# Mutating a minibinder against a flavodoxin-like protein

The target, a flavodoxin-like domain-containing protein from Actinomycetes: MKTVAIIYHSSTGNVHQMALAAHTHAEQLGHGVLSTRLPELDDPDATVAAHRKALGDLEAADAVLWGTPGRYGAMSGPMKHFLDQTLPLHQRGALADKYMSTFVSTASNHGGQESTILAFNNVLYHWGAIIVPAGAAGEAQAMPLNGNPYGVSSVSKAQPDAVPTENLEAMKFLVERLLTLVPGE

The starting 89-residue minibinder: MRRRSSDDDFVLSEEDLKELAEFSVESYRNSEEGEEKFKKFLESLGLDPELIDKYFAALDAGDKDAAVEYYIELKKAYDEIKLEEARRR

Co-folded model of the target and the binder:
């Protein structure tokens, strides 16, 4: 039995839907889940509370699943703002060798899903995290709307709550793969 | 309004928790193996056996509204256990 932290920012609800699929699937596998949805930056009290929870989750979990909308091929401002708070965890070695994967939602087909995941990985490299890619093999990744090998992505076409079922199947695959790879009994 | 640092750190918002519960209830109805694994997980945490039985009975009866309410109670109890574990560290 392992614990995954799911730490994400969702503006229109699509990243949130992806996070829910991972959360429920990890519970169905018999694992613990610690979830934090990062708020918009215009609510500083909510931001402080969410950061405190997410820092605790990040330190306590065996694995981490990161979710962000794509913004010009990079993570969102709220996600970057949270990541800027992790220096004390990094300095005490709490993030090194921790297993991590990333998922993204964008508005358009060429919205930078893959580039956002690759840019996110720069943070993971500096922590010395173990990056778990989705890969391009397996039944879920062979579905027509899937196949992003860097992580899982969806395209909302600017519609809220518009995550296709195939992308949700890929989220289940990703969290299961992530948790299977974490060492332990 | 004033923030409660310890209580707020370990729970989703009420709206997010309800969405999670609705998604979870729908997902479990589609996975008999997943239901058994989740039941064993809840039992391993030492949660109230009567509450666990009520949740799975509501699922078996197809009573989605009752199942959602019981899931929320179970999830809050689970989160409190994780909060207590974190405080012992």
């Amino acid at each position: 039995m392992k614990t995954v932290a799911i730490i994400y920012h969702s503006s229109t609800g699509n990243v949130h839907q992806m996070a829910l699929a991972a959360h429920t699937h990890a519970e169905q596998l018999g694992h613990g889940v610690l979830s934090t949805r990062l708020p918009e930056l215009d609510d500083p009290d909510a931001t402080v509370a969410a950061h405190r929870k997410a820092l605790g989750d990040l330190e306590a979990a065996d694995a981490v699943l990161w979710g962000t909308p794509g913004r010009y091929g990079a993570m969102s401002g709220p996600m970057k703002h949270f990541l800027d708070q992790t220096l004390p965890l990094h300095q005490r070695g709490a993030l090194a060798d921790k297993y991590m994967s990333t998922f993204v939602s964008t508005a358009s087909n060429h919205g930078g899903q893959e580039s956002t995941i690759l840019a996110f990985n720069n943070v993971l490299y500096h922590w010395g995290a173990i990056i778990v890619p989705a890969g391009a093999a397996g039944e879920a990744q062979a579905m027509p709307l899937n196949g992003n090998p860097y992580g899982v992505s969806s395209v909302s076409k600017a519609q809220p709550d518009a995550v296709p079922t195939e992308n949700l199947e890929a989220m289940k695959f990703l969290v299961e793969r992530l948790l299977t790879l974490v060492p332990g009994e | 309004m004033r923030r409660r640092s310890s209580d707020d750190d370990f729970v989703l918002s009420e709206e997010d928790l309800k969405e999670l519960a609705e998604f979870s209830v729908e997902s479990y109805r589609n996975s008999e193996e997943g239901e058994e694994k989740f039941k064993k997980f809840l039992e391993s945490l030492g949660l109230d056996p009567e509450l666990i039985d009520k949740y799975f009975a509501a699922l078996d009866a197809g009573d989605k509204d009752a199942a959602v309410e019981y899931y929320i109670e179970l999830k809050k109890a689970y989160d409190e256990i994780k909060l207590e574990e974190a405080r012992r560290r």

The site covered a target helix, from His16 to Leu29, and the following loop and strand, through Arg37. Binder helix 1 lay along the target helix, helix 2 met its end and the loop, and helix 4 reached the strand. All structures and effects described here were computed, and none was measured.

## Round 1: F10W/S24D

Binder Phe10, in a loop, grazed target Lys53, while Ser24 in helix 1 rested against target Thr24. The double mutant ranked far lower than the start and had no reliable placement. Burying a charge at position 24 may have been costly, but the larger tryptophan could also have been responsible.

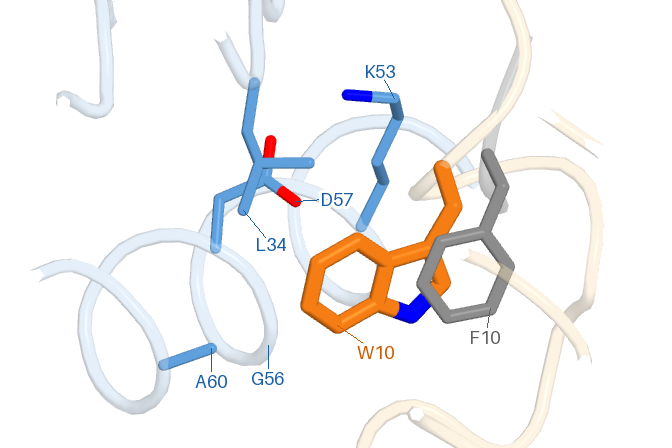
F10W near target Leu34, Lys53 and Asp57, with the old side chain gray, the new one orange and target residues blue. These views use one predicted model apiece and draw its polar contacts as dashes; some don't hold up in repeat predictions, and the text doesn't count them.

## Round 2: R3T/E19D

Binder Arg3, in a loop, had no lasting target contact, and Glu19 in helix 1 hydrogen-bonded to target His16. The pair was predicted to be advantageous and became the current lead. Thr3 stayed free, while Asp19 kept the hydrogen bond. The shorter acid may have held it with less flexibility to lose, though neither mutation was tested alone.

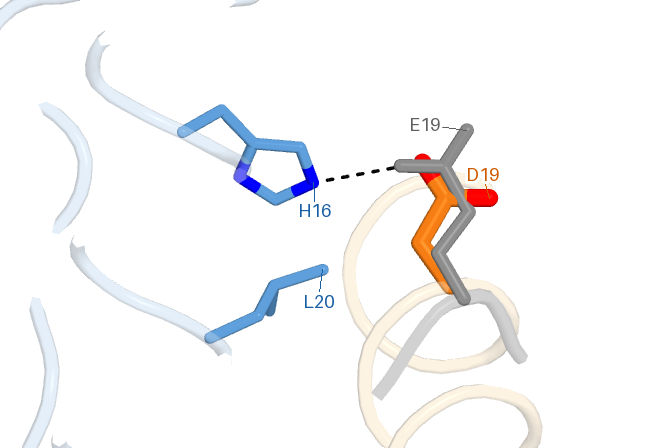
E19D beside target His16 and Leu20.

## Round 3: L83M

Leu83 in binder helix 4 had no regular partner on the target. Methionine was predicted to be tolerated, ranking about level, and was not kept. It made no lasting contact either, which probably explains the indifference, although binder Tyr78 stopped touching target Leu34.

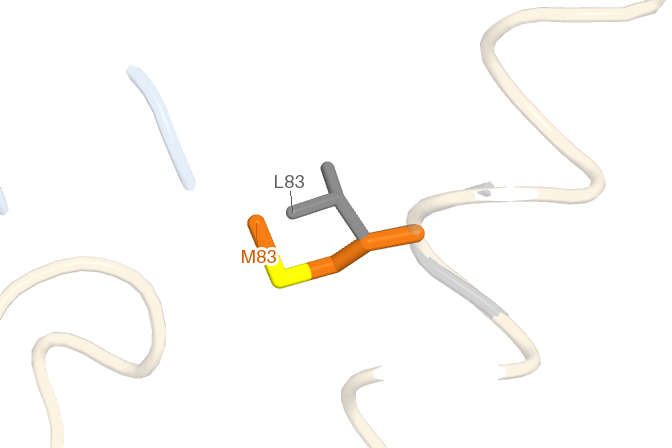
L83M, with no target residue close enough to show.

## Round 4: L20Q

The binder's Leu20, in helix 1, nestled against the target's own Leu20 and His23. Glutamine ranked far lower than the current lead. No convincing complex emerged, suggesting that a polar amide was a poor substitute for leucine on this hydrophobic patch.

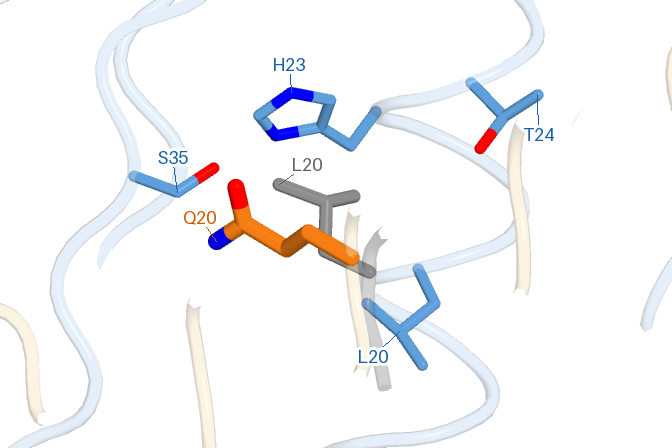
Binder L20Q with target Leu20, His23, Thr24 and Ser35.

## Round 5: L20S

The same binder leucine, still against target Leu20 and His23, was changed to serine. This was predicted to be severely damaging, and the binding arrangement was uncertain. With both a long and a short polar residue failing, the position appeared to need nonpolar bulk.

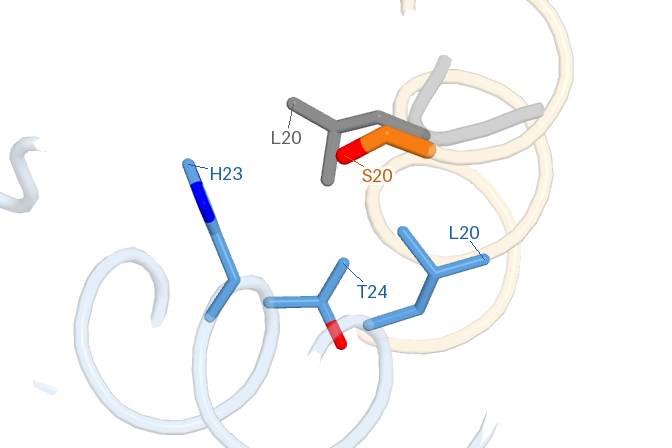
Binder L20S with target Leu20, His23 and Thr24.

## Round 6: F38L/Y71K

Binder Phe38 in helix 2 and Tyr71 in helix 4 both pressed against target Glu27, and the tyrosine also hydrogen-bonded to it. The variant ranked much lower and could not be placed reliably. A potentially complementary charge apparently did not make up for losing both aromatic rings, though the mutations' separate effects were unknown.

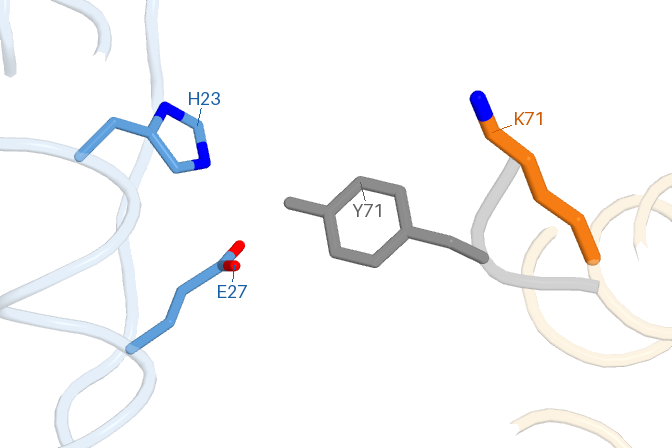
Y71K near target His23 and Glu27.

## Round 7: D16I/K75L

Asp16 in binder helix 1 touched target His16 and formed a salt bridge with target Arg37. Lys75 in binder helix 4 paired with target Glu27 and hydrogen-bonded to the target's His23 and Val33 backbone. Replacing both was predicted to be highly damaging and left no trustworthy bound structure. Hydrocarbon side chains cannot make those polar interactions, so either loss could have mattered.

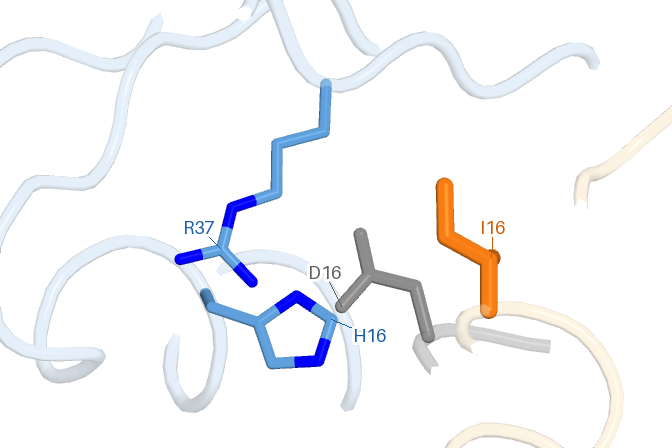
D16I beside target His16 and Arg37.

## Round 8: K82T

Lys82 in binder helix 4 leaned on Leu34 of the target strand. With threonine the modelled interaction got stronger, and this variant became the current lead.

Thr82 touched both Gly32 and Leu34 of the target, and the binder shifted. Binder Leu83 met target Leu34 as binder Tyr78 left it, binder Ala86 reached target Ala60, and binder Arg89 formed a salt bridge with target Asp62. The short, branched side chain plausibly let the end of helix 4 settle closer.

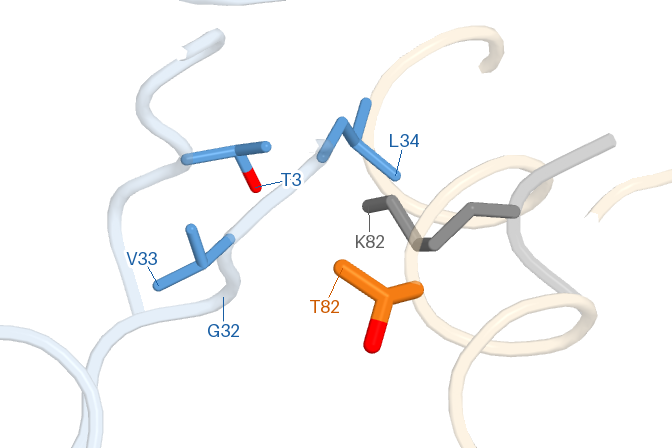
K82T with target Thr3, Gly32, Val33 and Leu34.

## Round 9: S31V/Y71Q

Ser31, in a binder loop, only brushed target Gln28, whereas binder Tyr71 lay against target Glu27 and hydrogen-bonded to it. The variant ranked far lower, with no dependable placement. Both variants lacking Tyr71 had now fared badly, which pointed to the tyrosine, but each carried a second mutation.

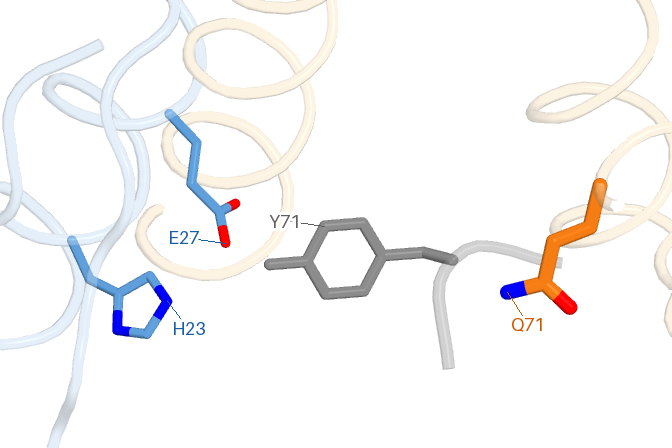
Y71Q near target His23 and Glu27.

## Round 10: F23Y

Phe23 in binder helix 1 sat among target Leu20, Ala21, Thr24 and Leu168. Tyrosine left the modelled interaction essentially unchanged and was not carried forward. It lost target Leu168 but kept the other contacts, suggesting that the ring did the work and the hydroxyl brought no net benefit.

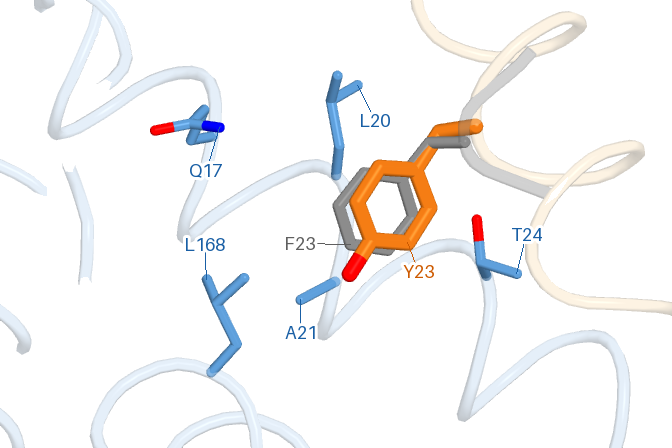
F23Y among target Leu20, Ala21, Thr24 and Leu168.

## Round 11: I81L

Ile81 in binder helix 4 made no persistent contact with the target. Leucine ranked far higher and was carried into the current lead.

Leu81 also stayed off the target, but contacts appeared elsewhere. Binder Asp16 packed against target Arg37, and target Gln28 gained a backbone hydrogen bond with binder Ser27 and packing from binder Lys37. Leucine generally suits helices better than isoleucine and may have steadied the fold, but no direct contact explained the gain.

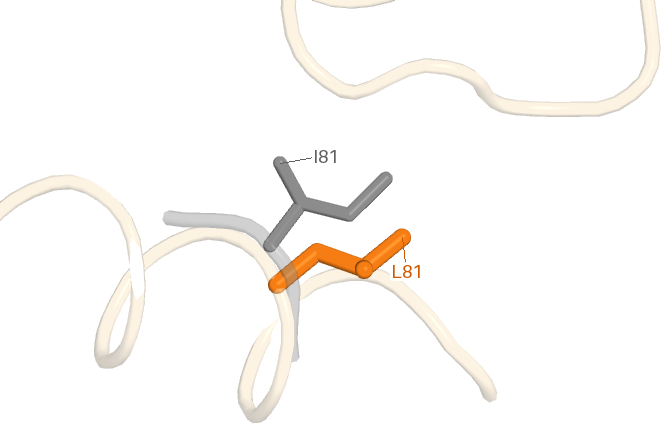
I81L, with no target residue close enough to show.

## Round 12: L83M

Binder Leu83 now rested on target Leu34, as it had since round 8. This time methionine ranked lower and was dropped. It kept target Leu34 and reached target Gly56 and Asp57, while binder Ser27 lost its hydrogen bond to target Gln28. Now that this position faced the target, a longer side chain may have disturbed the fit despite touching more residues.

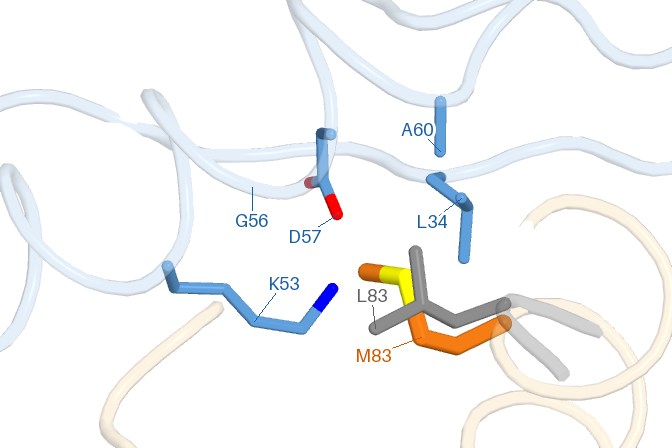
L83M with target Leu34, Gly56 and Asp57.

## Round 13: D7E/A86Q

Asp7, in a binder loop, had no stable target contact, while Ala86 in helix 4 fitted against target Thr3 and Ala60. The modelled interaction got much weaker. Neither new residue held a target contact, and packing was lost between binder Asp16 and target Arg37, and between binder Tyr28 and Lys37 and target Gln28. Glutamine was probably too large for alanine's space, although D7E could have contributed.

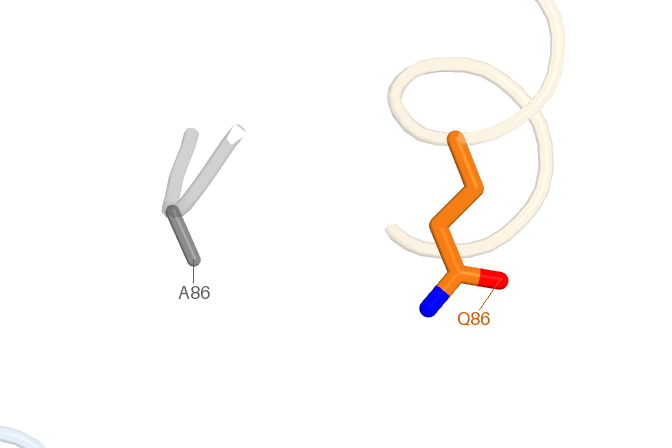
A86Q, with no target residue close enough to show.

## Round 14: F41M

Phe41 in binder helix 2 covered target Met1, Gly30, His31 and Gly32. Methionine was predicted to be damaging. Of those target residues it retained only Met1 and Gly30, and binder Asp79 lost target Leu34. New contacts, including hydrogen bonds from binder Lys75 and Tyr78 to the target backbone, did not compensate. A flat ring likely suited this glycine-rich surface better than a flexible chain.

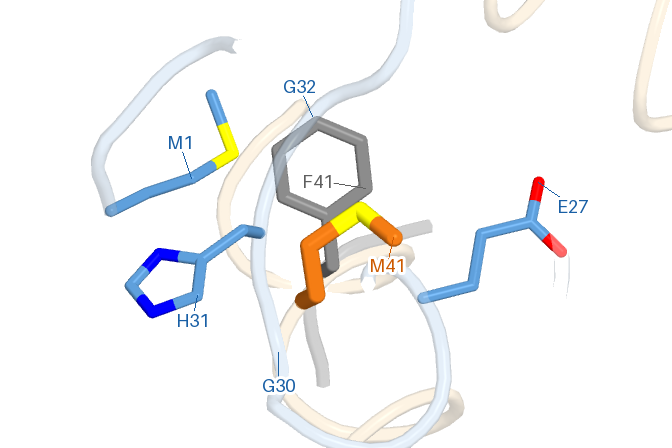
F41M with target Met1, Gly30, His31 and Gly32.

## Round 15: D16E

Binder Asp16 lay against target His16 and Arg37, forming a salt bridge with the latter. Glutamate ranked lower than the current lead. The bridge survived but the histidine contact disappeared, suggesting that length mattered as well as charge.

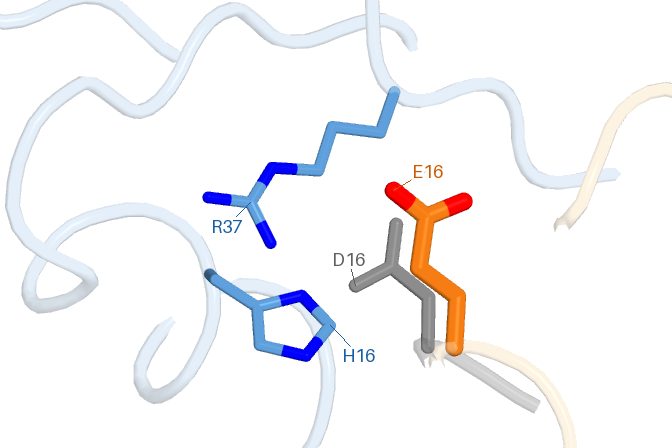
D16E beside target His16 and Arg37.

## Round 16: K37R

Lys37 in binder helix 2 ran alongside target Gln28 and Leu29. With arginine, the modelled interaction got weaker. Arg37 still touched target Leu29 and hydrogen-bonded to the backbone of target Gln28, but binder Ser27 lost its own bond to that glutamine. The broader charged group may have unsettled the fit around the end of the target helix.

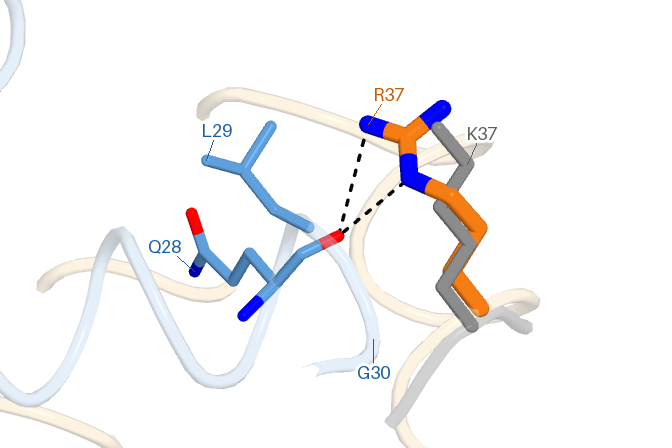
K37R near target Gln28, Leu29 and Gly30.

## Round 17: T82K

Binder Thr82, touching target Gly32 and Leu34, was returned to lysine. The reversion ranked far lower. Lys82 touched only target Leu34, and the binder shifted again. Some earlier contacts returned, but binder Asp16, Lys37 and Asp79 lost packing against target Arg37, Gln28 and Leu34, respectively. As in round 8, a compact residue here seemed to seat the whole binder better.

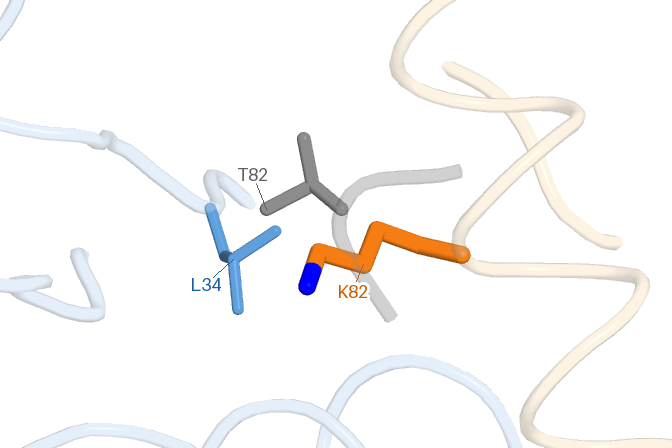
T82K beside target Leu34.

## The final design: R3T/E19D/I81L/K82T

The best design came from round 11: MRTRSSDDDFVLSEEDLKDLAEFSVESYRNSEEGEEKFKKFLESLGLDPELIDKYFAALDAGDKDAAVEYYIELKKAYDELTLEEARRR

It ranked far higher than the start, and its interface was predicted with confidence.

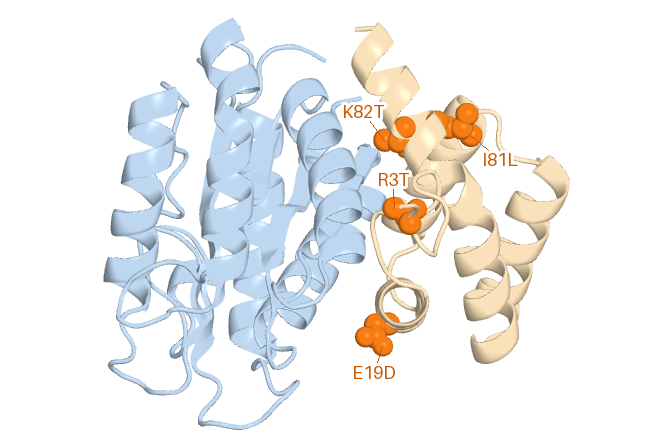
The final complex, with the target pale blue, the binder pale orange and side chains that differ from the start as orange spheres.

## What this target wants

Along the target helix, the predictions favored a nonpolar leucine at binder position 20 and accepted either phenylalanine or tyrosine at 23. Short acids suited target His16 and Arg37: aspartate outranked glutamate at binder position 16, while Asp19 was supported only together with R3T. Around target Glu27, they favored keeping binder Phe38, Tyr71 and the positive Lys75, although that evidence came from double mutants.

Near the target loop and strand, the preferred binder residues were lysine at 37, a flat phenylalanine at 41, a compact threonine at 82, leucine at 83 and probably a small alanine at 86. Leucine at 81 helped without touching the target.

The predictions argued against polar residues at binder position 20, stripping charge from 16 and 75 together, and longer side chains at 16, 37, 82 or, once helix 4 had settled against the target, 83.